Designing an antibody against a polar site on isomaltosyltransferase

A protein surface rich in amides, hydroxyls and carboxylates is comfortable in water, so a binder must replace the hydrogen bonds it displaces while covering what nonpolar surface it can reach. This site on isomaltosyltransferase (CtsY) from Sporosarcina globispora posed that problem to an antibody Fv. All structures and binding effects described here were computed, not measured.

Target sequence: VEYEAEFGVQSGVSTNTNHAGYTGTGFVDGFETLGDNVAFDVSVKAAGTYTMKVRYSSGAGNGSRAIYVNNTKVTDLALPQTTSWDTWGTATFSVSLSTGLNTVKVSYDGTSSLGINFDNIAIV

Starting antibody: VH: QVQLQESGPGLVKPSETLSLTCTVSGFSISSYYVHWVRQAPGKGLEWLGVIYSSGRTDYNTPFTSRLTISVDTSKNQFSLKLSSVTAADTAVYYCAREWRSYSYGPFDYWGQGTLVTVSS VL: EIVLTQSPDFQSVTPKEKVTITCRASQSIGSNIHWYQQKPDQSPKLLIKYASQSISGIPSRFSGSGSGTDFTLTINSLEAEDAATYYCHQSYSWPLTFGQGTKLEIK

Folding the sequences together gives this model.
Amino acid sequence: VEYEAEFGVQSGVSTNTNHAGYTGTGFVDGFETLGDNVAFDVSVKAAGTYTMKVRYSSGAGNGSRAIYVNNTKVTDLALPQTTSWDTWGTATFSVSLSTGLNTVKVSYDGTSSLGINFDNIAIV
Amino acid sequence: QVQLQESGPGLVKPSETLSLTCTVSGFSISSYYVHWVRQAPGKGLEWLGVIYSSGRTDYNTPFTSRLTISVDTSKNQFSLKLSSVTAADTAVYYCAREWRSYSYGPFDYWGQGTLVTVSS
Amino acid sequence: EIVLTQSPDFQSVTPKEKVTITCRASQSIGSNIHWYQQKPDQSPKLLIKYASQSISGIPSRFSGSGSGTDFTLTINSLEAEDAATYYCHQSYSWPLTFGQGTKLEIK
Repeated sequence: VEYEAEFGVQSGVSTNTNHAGYTGTGFVDGFETLGDNVAFDVSVKAAGTYTMKVRYSSGAGNGSRAIYVNNTKVTDLALPQTTSWDTWGTATFSVSLSTGLNTVKVSYDGTSSLGINFDNIAIV
Repeated sequence: QVQLQESGPGLVKPSETLSLTCTVSGFSISSYYVHWVRQAPGKGLEWLGVIYSSGRTDYNTPFTSRLTISVDTSKNQFSLKLSSVTAADTAVYYCAREWRSYSYGPFDYWGQGTLVTVSS
Repeated sequence: EIVLTQSPDFQSVTPKEKVTITCRASQSIGSNIHWYQQKPDQSPKLLIKYASQSISGIPSRFSGSGSGTDFTLTINSLEAEDAATYYCHQSYSWPLTFGQGTKLEIK
């Protein structure tokens, strides 16, 4: 299931369309201040380990964003450099989710780096 | 106080390499990307390229084979080298900064510019 | 690459008049346009970002509008110090490009 960044709950960030190849109606940029984030309500039918995929662009170099699940930081996700700002990559990691509703955040915190363009997440 | 200042030789011979520096102060170079823009006498502005805080660069198509942009973080200096110059490369050269949070954005501060003349 | 075409190339204007400069993009760029003022023998100065967003320290007589392909810079009550060349700049896609410039002179 895909969750578009521009339809997530945005805090301190904004939707933009100035690069081709995004899904949906845009992507999110403007991660400037510590705590800037996009949050998603992710519902799963069974507790367990899921694969989370983050679709992003990182034209300035190797970037990173913090991932929170239910208010707990679960990783600093590496977002390797993309060939350009018009090229999109996918970063993948395993995440533990509880039955029912989970709040997942892609956040700029004290360990995060660079500007990145954030397109969507997928839970598989 | 934010400052960017270009420096380098004002005269360069054809076929040689134009070499400039941009010395910056008043801001963290890790927080901004630096662009180079030039302006031929009496003409408009032409974007040359950018160096990101990571050290990665993007160059405008006509310059990909001749342009090198680099940074020396210990000196707060950015460098531009343009090889195999001709009279068409005569221009005022500017460095300018862009806040790193956007993939491309406005240039909020510019250096004062330095004129480079390519002549034999 | 995206071509920005400004109009007019040159305008002779009287102080206190309203001045309008246009910039047309060769394709839709949303609001990814920025305006700069360049006075003679000076470097460009950012006036307006993202089509219509104000810049701290810039007089309120400067405003911008538009989206898509057609953008406008407006000086609501021209001052003599506003004699300069004005450039639009797109940050939508690589390579970054500027309009050819609009020169304003005082009558």

The prefixes H: and L: mark the antibody's heavy and light chains, each numbered sequentially, and unprefixed residues belong to the target. Each variant was made from the best design so far, called the parent. The starting antibody had no reliably predicted binding mode.

With R to W at position H:56, in the second heavy-chain loop, predicted recognition of the target was as poor as before. Exchanging a cation for an aromatic ring produced no credible complex, and the change was dropped.

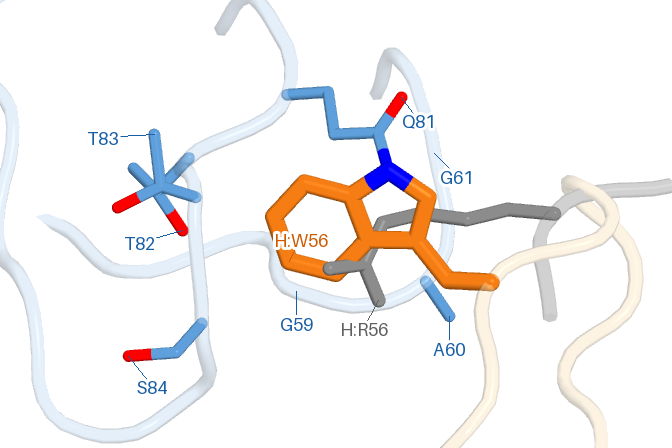
R to W at position H:56 is shown near G59, A60 and Q81, with the old side chain gray, the new one orange and target residues blue. Only one of the repeated predictions is pictured each time, with dashes for its possible hydrogen bonds; the discussion ignores those that don't recur across predictions.

When Y to W at position H:52, S to G at position H:101 and Y to K at position L:50 were introduced, modelled binding stayed equally poor. Despite changes in three loops, there were still no dependable contacts to interpret, so the parent remained.

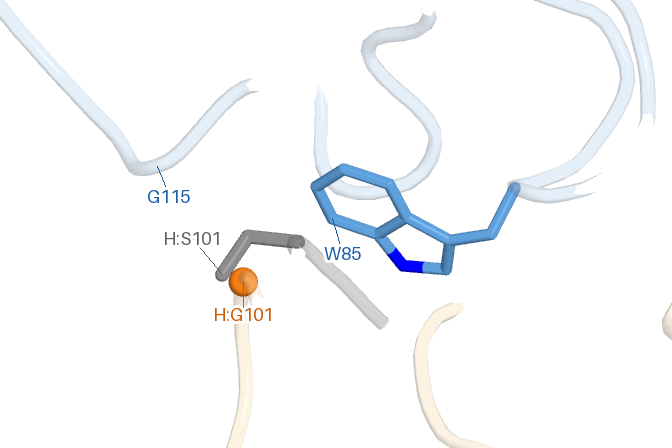
S to G at position H:101 is shown near W85 and G115, with the parent overlaid on the variant's pose.

The variant with S to T at position H:30, R to Y at position H:100 and Y to R at position L:50 gained greatly in predicted affinity and became the parent. A defined complex emerged. H:Y100, in the third heavy-chain loop, lay against E32 and hydrogen-bonded to its backbone, while its own backbone bonded to that of G115. L:R50, in the second light-chain loop, formed a hydrogen bond with S14 and a salt bridge with D29, as suits a positively charged hydrogen-bond donor. H:T30 only grazed A60. The tyrosine and arginine seemed the likelier contributors, though neither was tested alone.

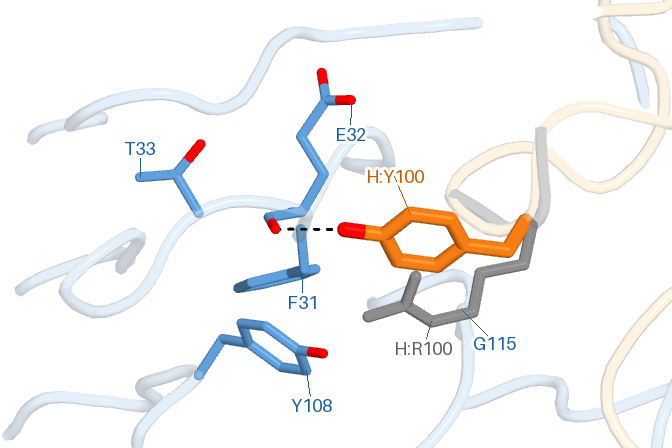
R to Y at position H:100 is shown with E32, Y108 and G115.

With T to S at position H:30, Y to W at position H:52, S to G at position H:101 and S to K at position L:93, the computed hold tightened slightly. The larger H:W52 rested against A60 and W85, where tyrosine had only brushed W85. H:G101 gave up serine's packing against G30 and E32 but kept the backbone bond to G30. H:S30 grazed L114, and position L:93 still made no lasting contact. Elsewhere, H:S54 gained bonds to A60 and Q81 and H:R56 to the G59 backbone, while H:Y33 left W85. All four changes were kept, their individual effects unresolved.

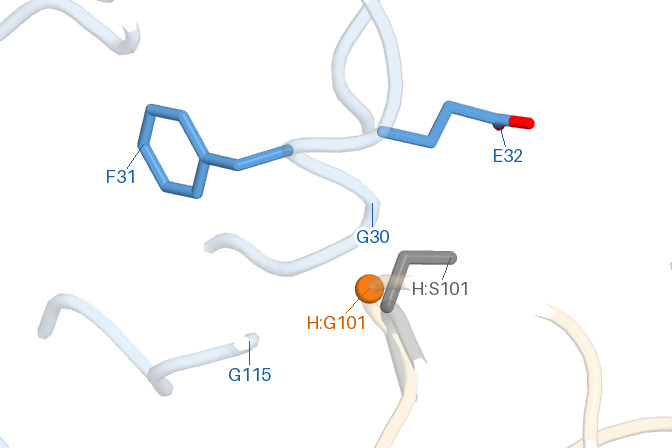
S to G at position H:101 is shown with G30, F31 and E32.

In the variant with Q to K at position L:53, predicted recognition was slightly poorer. Glutamine in this second-loop position had made no stable contact, and lysine merely brushed S14. The contacts did not explain the decline, and the parent stayed.

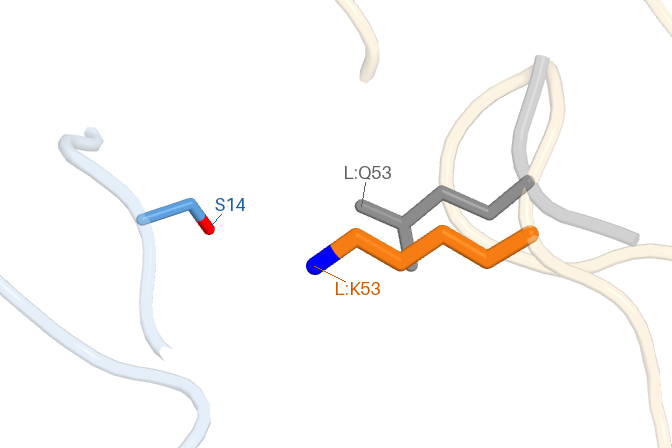
Q to K at position L:53 is shown beside S14.

When S to T at position H:30, S to H at position H:31, S to T at position H:53 and S to A at position H:103 entered the parent, modelled binding improved, and all were carried forward. H:T53 added a hydrogen bond to the A60 backbone, while positions H:30 and H:31 still only skimmed L114. H:A103, lacking a hydroxyl, lost side-chain bonds to H19 and N117. A backbone bond to N18 also went, but the one to H19 and the packing against W85 survived. Lost hydrogen bonds need not be costly, since interface bonds largely replace bonds to water.

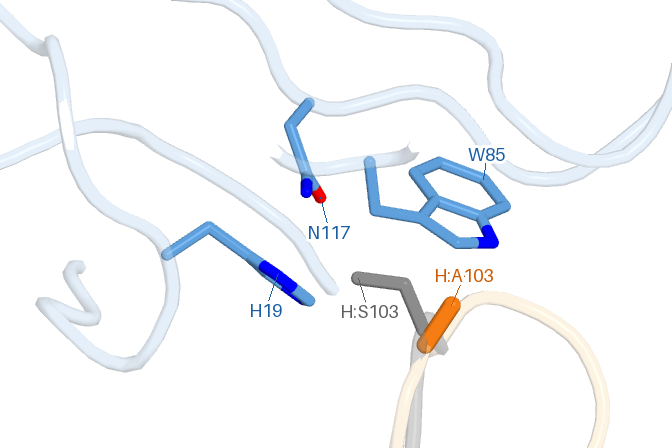
S to A at position H:103 is shown with H19, W85 and N117.

The variant with E to Q at position H:98 lost much of its predicted affinity and was discarded. The glutamate had no persistent target contact, yet neutralizing it left no reliable binding mode. It may have supported the third heavy-chain loop in this particular parent.

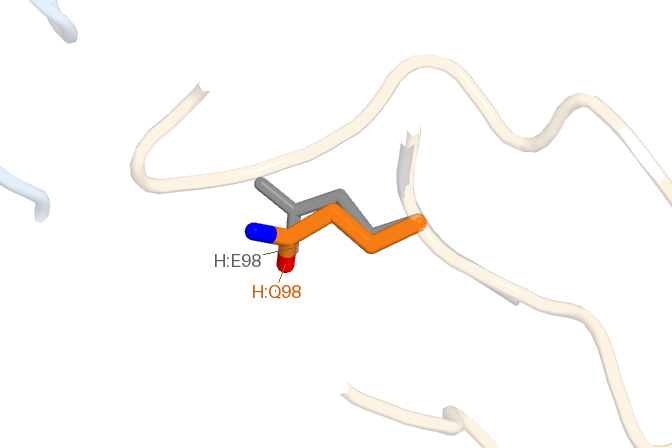
E to Q at position H:98 is shown with the parent overlaid on the variant's pose and no target residue close enough to draw.

With H to S at position H:31 and I to L at position L:33, the predicted hold was about the same, and the parent was retained. Serine grazed L114 as histidine had, and neither residue at L:33 engaged the target. H:T53 lost its backbone-to-backbone bond with A60 and H:Y102 its packing against D29, without evident net cost.

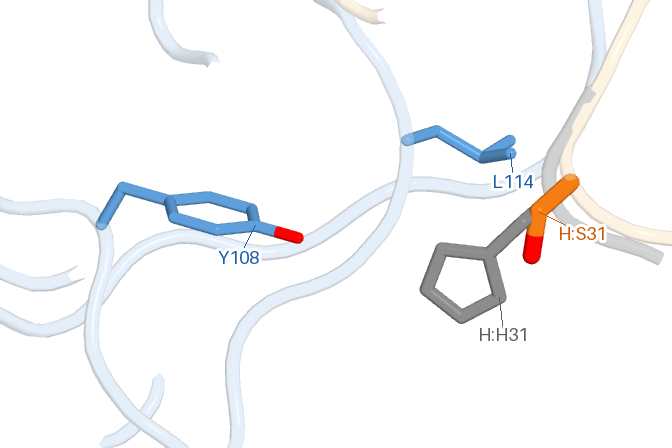
H to S at position H:31 is shown with Y108 and L114.

In the variant with W to R at position L:94, computed recognition was slightly better, and arginine was kept. Neither side chain in this third light-chain loop position contacted the target consistently. Longer-range attraction to the site's acidic residues was one possible reason.

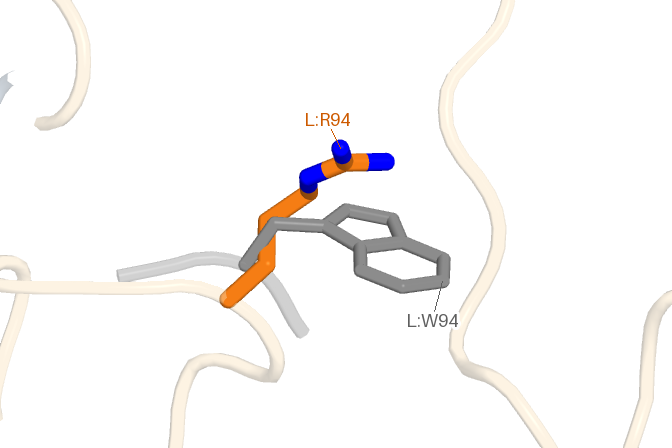
W to R at position L:94 is shown with no target residue close enough to draw.

When R to Q at position H:56, A to S at position H:103 and N to D at position L:32 were introduced, predicted binding declined, and none was kept. H:Q56 traded the bond to G59 for bonds to Q81 and the T83 backbone, H:S103 bonded to H19 and N117, and L:Y92 bonded to T17. However, L:D32, though still bonded to N16, no longer packed against N18, which also lost its bonds to H:Y104 and L:S91. Those losses may have outweighed the gains.

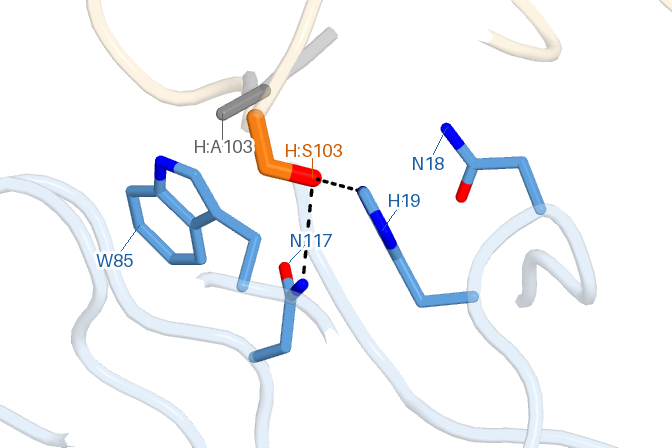
A to S at position H:103 is shown with N18, H19, W85 and N117.

The variant with H to Y at position H:31, Y to L at position H:33 and Y to K at position H:100 lost predicted affinity sharply and was rejected. No credible complex remained. In the parent, H:H31 only grazed L114, but H:Y33 covered A60, and H:Y100 lay against E32, Y108 and L114 while bonding to Y108 and the L114 backbone. Removing these tyrosines was the likely cause, though the blame could not be divided.

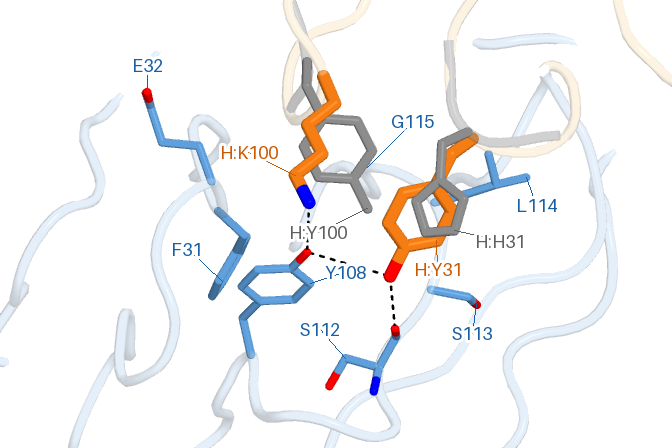
Y to K at position H:100 and H to Y at position H:31 are shown with E32, Y108 and L114.

With A to S at position H:103 and N to D at position L:32, the modelled hold loosened, so the parent stood. Serine made the same contacts as alanine, and aspartate again kept N16 but lost N18. H:W99, H:Y102 and L:K49 gained contacts with E32, while H:Y104 lost its bond to N18 and L:R50 its salt bridge to D29. The pair was thus unfavorable even with H:R56 intact.

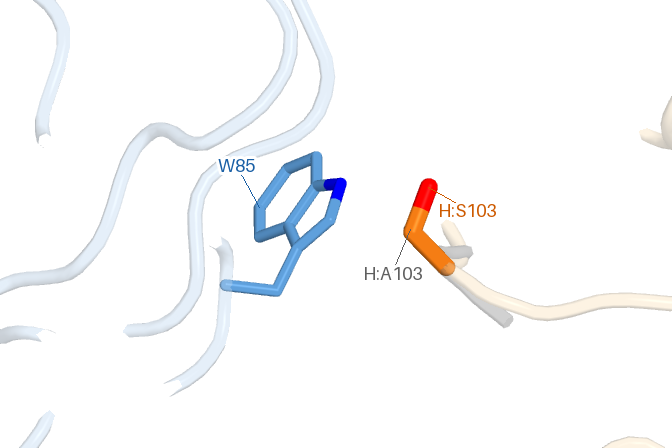
A to S at position H:103 is shown beside W85.

In the variant with H to S at position H:31, E to Q at position H:98 and A to S at position H:103, predicted recognition was better, making it the parent. H:S103 replaced alanine's backbone bond to H19 with a side-chain bond and packed against both H19 and W85. H:S31 still grazed L114, and H:Q98 made no lasting contact. L:Y92 engaged T17 and H:Y102 met E32, although contacts with N18 and the D29 salt bridge were lost. The contacts did not explain why H:Q98, so damaging alone, was now tolerated. Serine's presence here also shifted suspicion for the earlier declines toward L:D32.

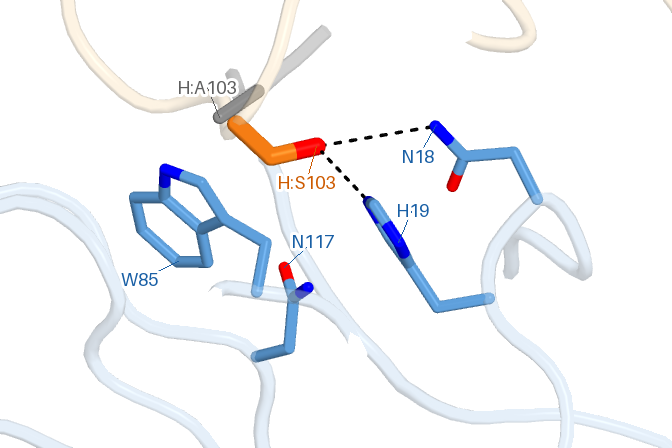
A to S at position H:103 is shown among N18, H19, W85 and N117.

When N to H at position L:32, I to L at position L:33 and K to S at position L:93 were introduced, computed binding probably declined, and the parent was kept. Histidine preserved the bond to N16, and the other two positions still lacked stable contacts. L:Y92 lost its bond and packing with T17, perhaps because the neighboring light-chain loops shifted.

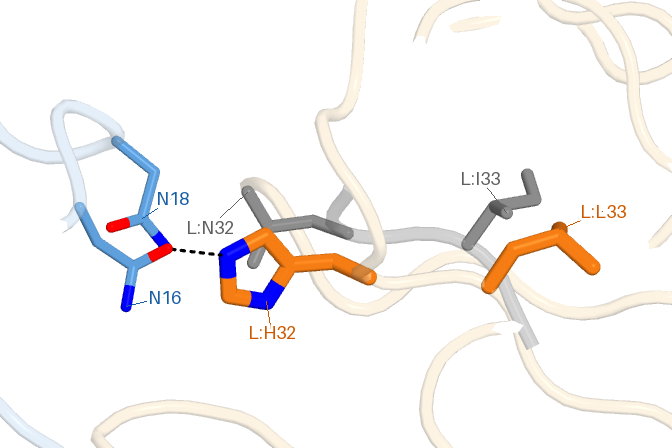
N to H at position L:32 and I to L at position L:33 are shown with N16 and N18.

The variant with W to F at position H:52, T to Y at position H:53 and R to H at position H:56 gained predicted affinity and was adopted. The smaller H:F52 kept A60 but released W85, while H:Y53 and H:H56 gave up their predecessors' bonds to A60 and G59. Bonds from H:S54 to A60 and H:G101 to G30 also disappeared. In return, H:Y33 hydrogen-bonded to W85 and L:R50 regained its salt bridge with D29. A looser second heavy-chain loop may have let the rest sit better.

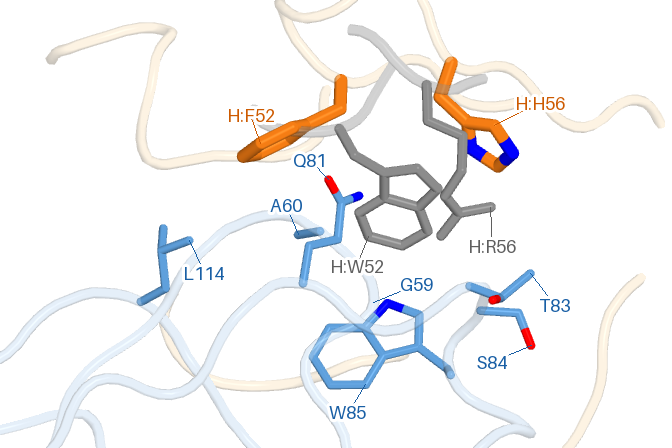
W to F at position H:52 and R to H at position H:56 are shown with G59, A60 and W85.

That variant was the best overall, with a confidently modelled interface and far better predicted binding than the start: VH: QVQLQESGPGLVKPSETLSLTCTVSGFSITSYYVHWVRQAPGKGLEWLGVIFYSGHTDYNTPFTSRLTISVDTSKNQFSLKLSSVTAADTAVYYCARQWYGYSYGPFDYWGQGTLVTVSS VL: EIVLTQSPDFQSVTPKEKVTITCRASQSIGSNIHWYQQKPDQSPKLLIKRASQSISGIPSRFSGSGSGTDFTLTINSLEAEDAATYYCHQSYKRPLTFGQGTKLEIK

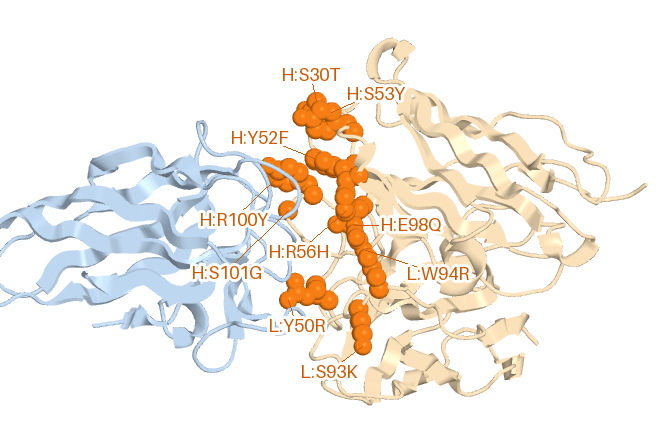
The final complex is shown with the target pale blue, the antibody pale orange and side chains that differ from the start as orange spheres.

The predictions favored an interface built around an aromatic third heavy-chain loop, whose rings offered both packing and hydrogen bonds. H:Y100 spanned E32, Y108 and L114, H:W99 and H:Y102 engaged E32, and H:Y104 covered H19. A small residue at H:103, serine or alanine depending on context, fitted by H19 and W85, while aromatics at H:33 and H:52 covered A60. The cations L:R50 and framework L:K49 answered D29 and E32 respectively, and neutral L:N32, L:S91 and L:Y92 met the amides of N16 and N18.

The predictions disfavored variants that replaced H:Y33 and H:Y100 together, those with aspartate or probably histidine at L:32, and, slightly, lysine at L:53. They also cautioned against neutralizing H:E98 on its own, and against judging a change simply by the hydrogen bonds it added.